Target, a peptidase M13 C-terminal domain-containing protein from Linnemannia (possibly a single domain of it): MNWWTNATSQAFEDKTKCFVDQYNKYTIKGPKNENVNVNGEMTLPENLADNAGIKMAFRSWQSRFQSDPKGNKVANFKLPGLDKYTPEQLFFISYGRLWCTKMTPESLVDLVNHNNHSPPQWRINGAAQNSPDFAKAFKCKASAPMNPNKKCEVW

Starting design, a 93-residue minibinder: DEEEELLEELYRELEYAIKFLNSSPRDGEEMNIDLIEVGILAARFKIYLWLKDMDAAEEALEELEEFVERLERKRRRRDDDDDDDDDRRRRRR

The predicted pose of the binder on its target:
Amino acid sequence: MNWWTNATSQAFEDKTKCFVDQYNKYTIKGPKNENVNVNGEMTLPENLADNAGIKMAFRSWQSRFQSDPKGNKVANFKLPGLDKYTPEQLFFISYGRLWCTKMTPESLVDLVNHNNHSPPQWRINGAAQNSPDFAKAFKCKASAPMNPNKKCEVW
Amino acid sequence: DEEEELLEELYRELEYAIKFLNSSPRDGEEMNIDLIEVGILAARFKIYLWLKDMDAAEEALEELEEFVERLERKRRRRDDDDDDDDDRRRRRR
């Protein structure tokens, strides 16, 4: 029997269904201003990777911050024009800048139909909406758009 | 048991990458972005391994290794710019 028992496999499948349902509801605007849905099944492995990866990265960042809080605060605060943000906020701002890509409506429709990744908007916002750390960093109120009550989690 | 060996390789590479980043330059945004990319690549490997897509899992691990190599080259170039006298890769005519 592999390290994935039947009970473990079912629990993982239940968690992945949460992400499929979440991402199926996301849309982009096509060239005629029509709504085009993300395919949550097609993008599932990459959506899981984005959500789990940012969580792991934040935990690793947090651990480093705790081991040298003074040095790490200085490194995170020295960006011009960003000194009003907390280090936690700067972490998520960095994540948003990683996928900050402008695309034409035609390119977005082609991406949604063929790419294993979600569109840039939803790579950022979908992962952030699942992150209690994001909601805490930005002091999002319960049920705010970026702090939904239902959050998907894989690990 | 093959899956366990691959996971051990992942954790070894991940530990190295995090240690390397912790010893890296002091630009907070660059550090954050590099850590996020390492996290996503590591998670991608684990996800495809769980899905039993061994080709995609191996590809994700290779991408992580290549990303770490790029981090090493970027740091070596930065060190070379700060200390040109020791740069054996410097081109001269």

The site was mostly helical, with a largely nonpolar stretch of target residues (A49, G53, A57, F91, Y95, L98), the charged E46 and R97, and an aromatic patch (W3, W4, F12, W155). The binder met it chiefly with its second helix, from E29, paired with target R97, through R44, paired with target E46, to W50 and L51. All structures and binding calls here came from prediction, and none was measured. Each variant was built on the working design, meaning the best so far, and compared with it.

Predicted affinity following L7T+L35I turned out about the same. In the binder's first helix, L7 had touched target W3, whereas threonine made no stable contact. In the second, isoleucine at 35 kept leucine's contacts with target S60 and W61 but lost A57. Both losses appeared tolerable, and the starting sequence remained the working design.

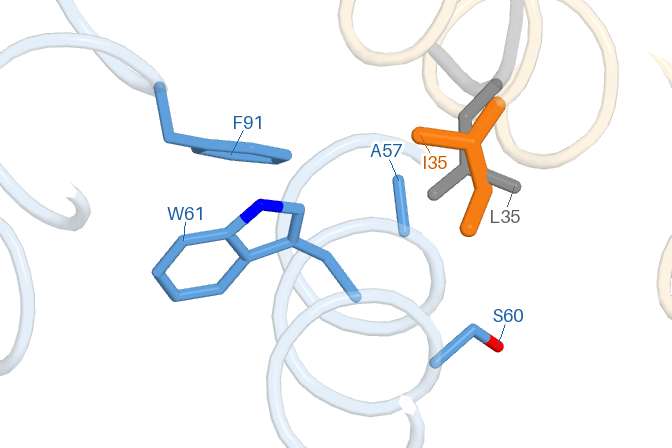
L35I, with the old side chain in gray, the new in orange, and target A57, S60, W61 and F91 in blue. Dashes in these pictures mark polar contacts in a single prediction; the text follows the consensus of the predictions, so the two can differ.

Bearing E37A+L51V, the binder was predicted to bind far less strongly. Both mutations shortened side chains on the second helix. Binder E37 had rested against target L98, a contact alanine did not keep. At 51, valine met target F12 where leucine had met P45, and binder I47 lost P45 too. Uncovering L98, P45 or both may have been costly, but the mutations were not separated. Both were dropped.

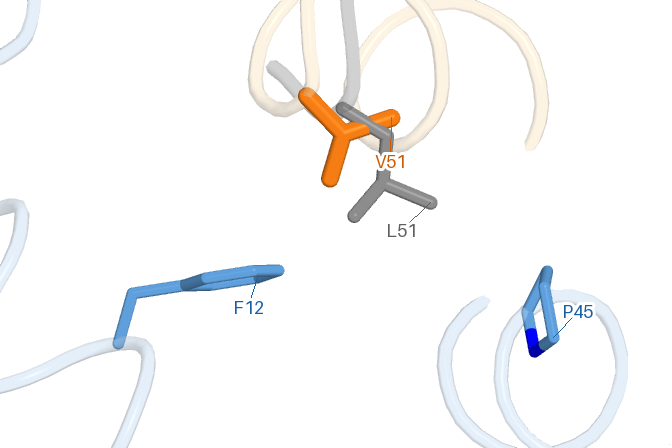
L51V beside target F12 and P45.

For R44Y+I47Q, the computed effect on binding was strongly unfavorable. Tyrosine at 44 hydrogen-bonded to target E46 and touched A49, but had no charge to sustain arginine's salt bridge. Glutamine at 47 stayed against target P45, L48 and W155 and bonded to the P45 backbone, placing a polar amide among nonpolar neighbors. Binder E37, I40 and Y48 also lost contacts. Either mutation could have been responsible, and neither was kept.

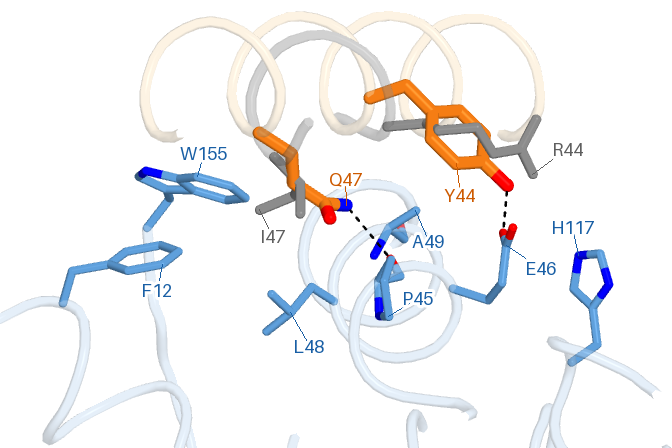
R44Y+I47Q among target P45, E46, L48, A49 and W155.

After I33Q, predicted affinity was higher. Isoleucine, early in the binder's second helix, had only grazed target S94 and L98. Glutamine settled against both and made a hydrogen bond to the S94 backbone. Its longer, flexible side chain probably suited a spot that offered a backbone partner beside a nonpolar surface. I33Q entered the working design.

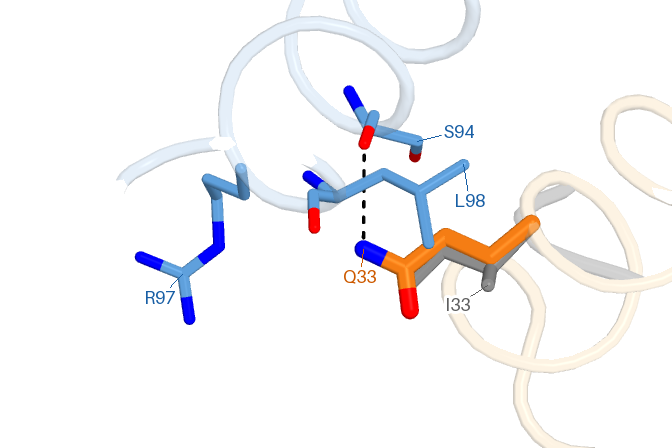
I33Q beside target S94, R97 and L98.

With G28K, the binder was expected to hold the target about as strongly as before. Glycine, at the start of the second helix, had brushed target A75 and N76. Lysine reached the backbone of target G71 with a hydrogen bond and lay against F77. Meanwhile binder N32 lost a hydrogen bond to target W61 and binder W50 left target T8, possibly offsetting the gains. Glycine stayed.

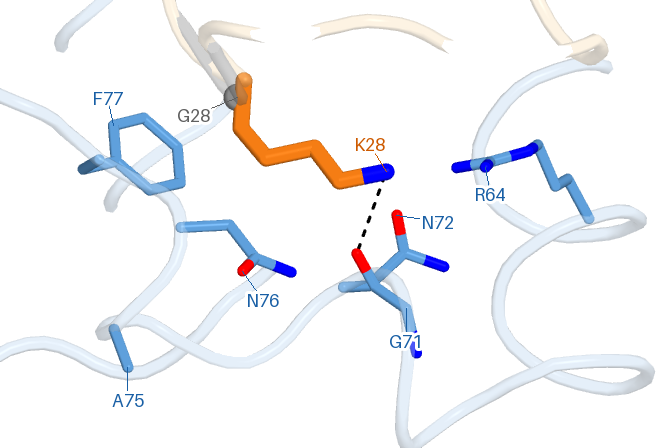
G28K near target G71, A75, N76 and F77.

The modelled effect of E29K on binding was sharply unfavorable. Binder E29 had lain against target S94 and R97 and formed a salt bridge with the arginine. Lysine put a positive charge next to that same arginine, and binder N32 lost its hydrogen bond to target S94. Turning attraction into repulsion was the likely cause, and the mutation was discarded.

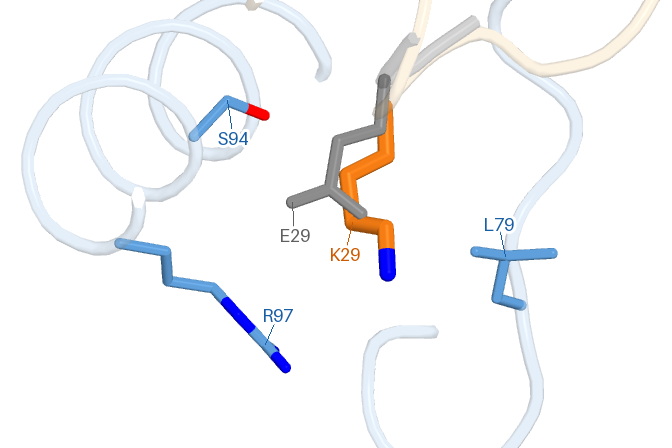
E29K with target L79, S94 and R97.

Computed affinity following L7K+G39F came out higher. Binder position 7 had no stable target contact as either leucine or lysine in this comparison. At 39, midway along the second helix, glycine had scarcely reached target G53 and M56, while phenylalanine covered both, along with A57 and S60. Small target residues plausibly left room for a ring to bury surface, although G39F was never tested alone. Elsewhere, binder E29 gained target F77, binder W50 exchanged target T8 for W155, and binder M31 loosened from target R64. Both mutations joined I33Q in the working design.

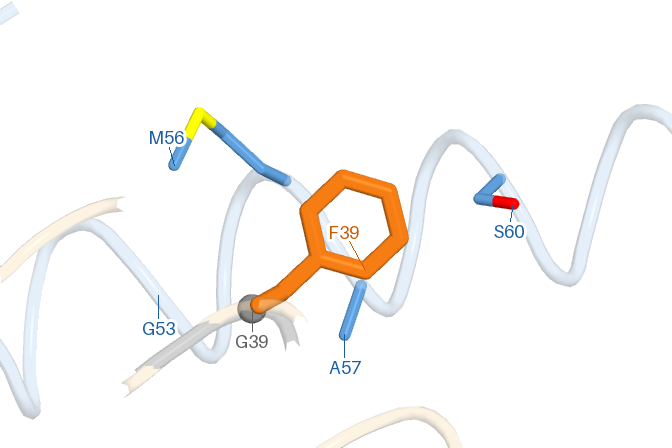
G39F against target G53, M56, A57 and S60.

Carrying W50R, the binder had essentially unchanged predicted binding strength. Tryptophan, late in the second helix, had sat among target W3, W4, F12 and W155. Arginine kept only F12 and added a hydrogen bond to the backbone of target A7. New contacts from binder I36 to target I54 and from binder F45 to target W4 may have compensated. The working design kept W50.

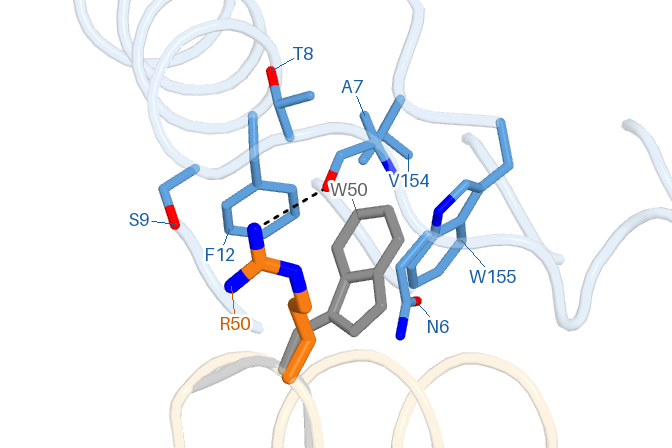
W50R near target A7, T8, F12 and W155.

R44F had a severely unfavorable predicted effect on binding. Arginine had formed a salt bridge with target E46 and a hydrogen bond with H117, despite the like charge of target R123 nearby. The variant could not be placed reliably on the target, so its contacts were unknown. Phenylalanine can make neither interaction, which suggested that this polar spot called for a charged partner. R44 was retained.

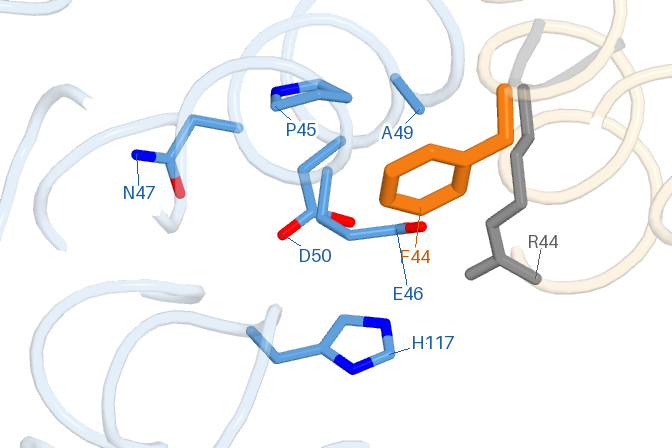
R44F, laid onto the working design's pose, with target E46, A49, D50 and H117.

Following G28A, modelled affinity stayed about level. In the working design, the backbone of G28 was hydrogen-bonded to that of target N76. Alanine lost this bond and only skimmed target A75, F77 and L90. Binder E29, I36 and R44 also let go of target F77, A57 and H117, respectively. The contacts did not explain why this cost so little, and the mutation was not adopted.

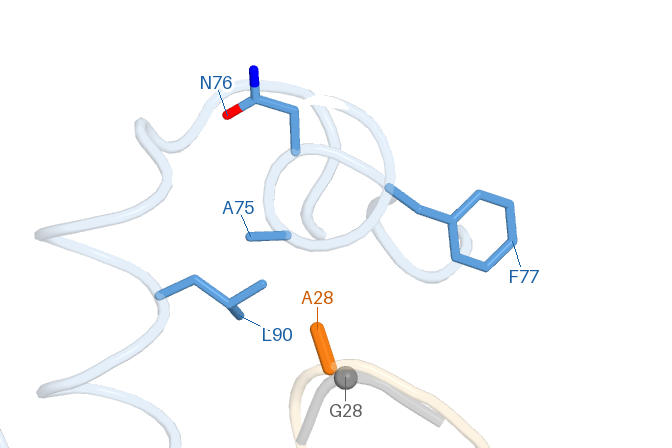
G28A beside target A75, N76, F77 and L90.

Bearing E29D+R44K, the binder was predicted to bind with similar strength. Both mutations conserved charge. Aspartate kept the salt bridge to target R97, still touched F77 and hydrogen-bonded to S94. Lysine kept the bridge to target E46 but not the bond to H117, and binder Y48 lost its bond to target E46. Charge pairing seemed to matter more than side-chain length. The working design stood.

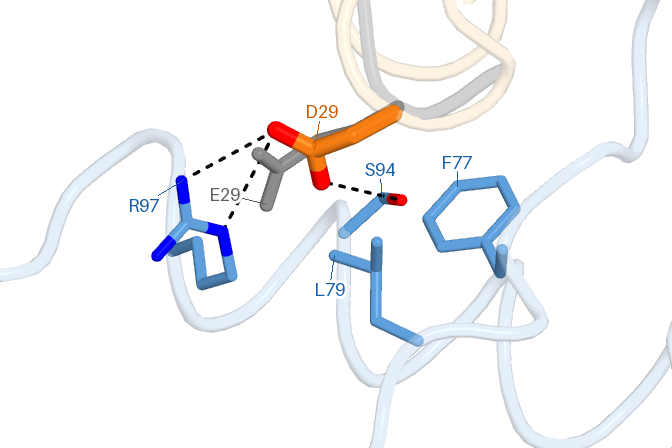
E29D, from E29D+R44K, with target F77, L79, S94 and R97.

For R44K alone, the computed effect on binding was neutral. Lysine again paired with target E46, and the hydrogen bonds from position 44 to target H117 and from binder Y48 to target E46 again disappeared. So did the close approach to target R123, perhaps a small compensation. Set beside the aromatic replacements, this pointed to positive charge as the key property at 44. Arginine stayed.

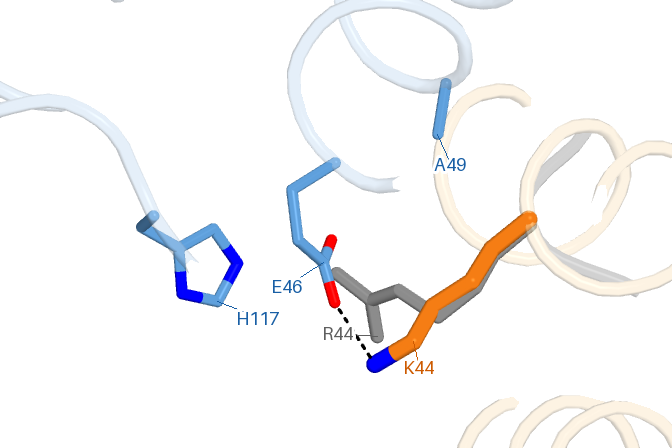
R44K beside target E46, A49 and H117.

Predicted affinity after A42F turned out much the same. Alanine at this second-helix position had made no lasting contact, while phenylalanine reached target M56. Aromatic rings generally sit well against methionine, but binder F39 already touched that residue, so another ring may have had little to add. Binder W50 also lost target W155, and binder L51 lost target F12. A42F was set aside.

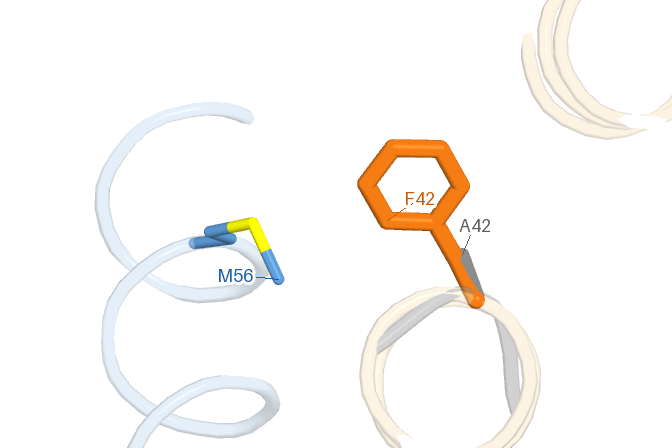
A42F next to target M56.

With M31F, the binder was expected to bind about as tightly as the working design. Methionine, near the start of the second helix, had been in marginal contact with target R64. Phenylalanine lay against that arginine, and binder I36 picked up target I54. Rings can interact favorably with arginine, and the contacts gave no clear reason for the lack of gain. M31 remained.

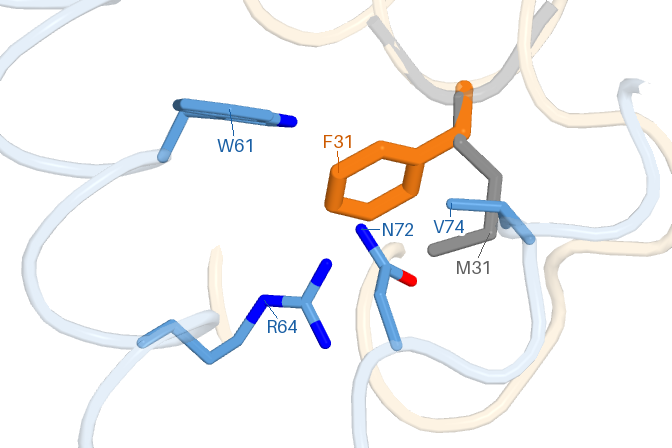
M31F near target W61, R64, N72 and V74.

The predicted effect of E29D+W50A on binding was negligible. Aspartate held the salt bridge to target R97, bonded to S94 and touched F77 and L79. Alanine at 50 kept target F12 but gave up W3, W4 and W155, while binder I40 gained target W99. Together with W50R, this implied that the tryptophan contributed less than its broad contact suggested. Neither mutation was carried forward.

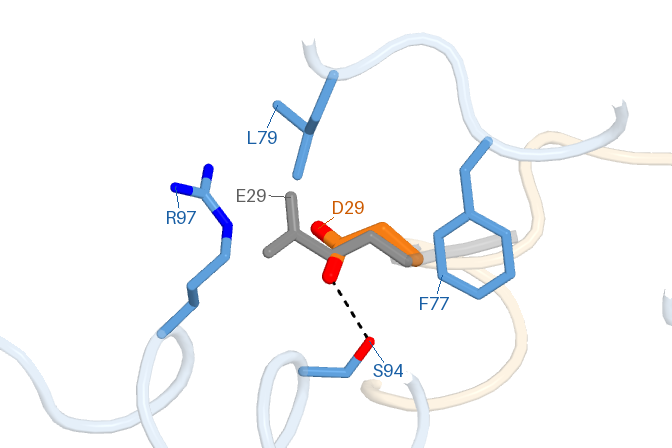
E29D, from E29D+W50A, among target F77, L79, S94 and R97.

Following E29D alone, computed affinity was about unchanged. The shorter acid still reached target R97, touched F77 and hydrogen-bonded to S94. Binder I47 took up contact with target F12 as binder L51 lost it, and binder I36 left target A57. Given the result with lysine, negative charge appeared to be what position 29 needed. Glutamate was kept.

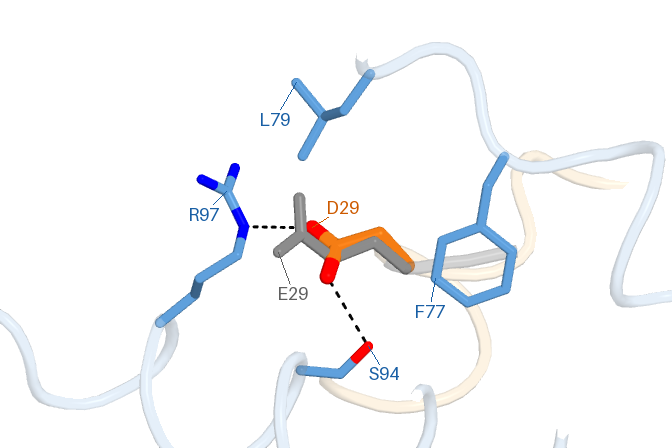
E29D alone, with target F77, L79, S94 and R97.

Carrying K46W, the binder was modelled as binding with about equal strength. Lysine, late in the second helix, had leaned on target W155. Tryptophan kept that contact and added target W4. As at position 50, aromatic bulk against this patch seemed to make little difference, and the mutation was left out.

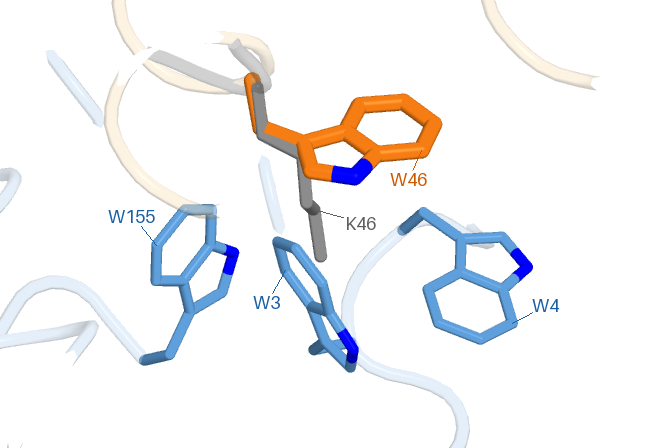
K46W beside target W3, W4 and W155.

For L35F+A43I, the predicted effect on binding was unfavorable. Leucine at 35 had fitted against target A57, S60 and W61, whereas phenylalanine made only glancing contact with A57, S60 and R64. Isoleucine at 43 kept alanine's contacts with target A49 and A52 and added G53, M56 and W155. Binder E29 lost target F77, and binder I36 lost target A57. Extra bulk at either position may have disturbed the seating of the helix, and the pair was dropped.

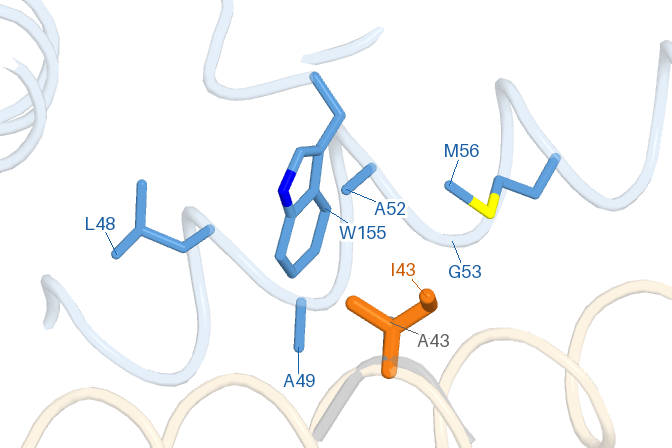
A43I among target A49, A52, G53, M56 and W155.

The best design overall carried L7K+I33Q+G39F. It was predicted to bind better than the starting design, with a confidently modelled interface.

Final design: DEEEELKEELYRELEYAIKFLNSSPRDGEEMNQDLIEVFILAARFKIYLWLKDMDAAEEALEELEEFVERLERKRRRRDDDDDDDDDRRRRRR

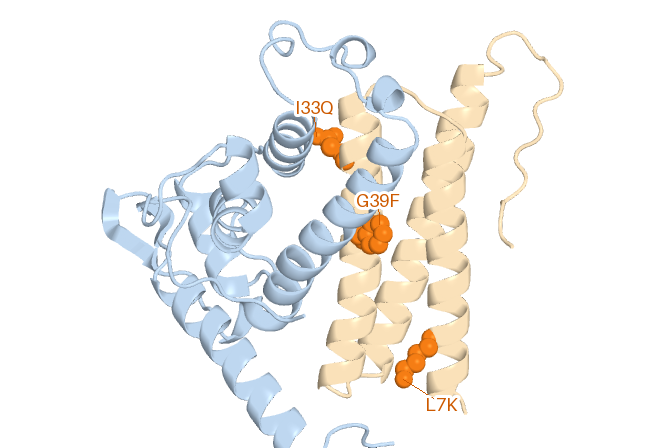
The final complex, with the target in pale blue, the binder in pale orange, and side chains that differ from the start as orange spheres.

The predictions favored a binder helix with a charge pair toward each end: glutamate or aspartate at 29 for target R97, and arginine or lysine at 44 for target E46. Between them, they favored glutamine at 33, bonded to the backbone of target S94, and probably phenylalanine at 39 over target G53 and A57, though that gain came together with L7K. Binder L35, I36, I40, A43, I47 and L51 formed the rest of the main nonpolar face.

The clearest things to avoid were a positive charge at binder position 29 and an uncharged ring at 44. Shortening 37 and 51 together, or enlarging 35 and 43 together, also lowered predicted affinity, while glutamine at 47 was seen only alongside R44Y and could not be judged alone. Position 50 tolerated very different side chains, and larger ones at 28, 31, 42 or 46 brought no predicted gain.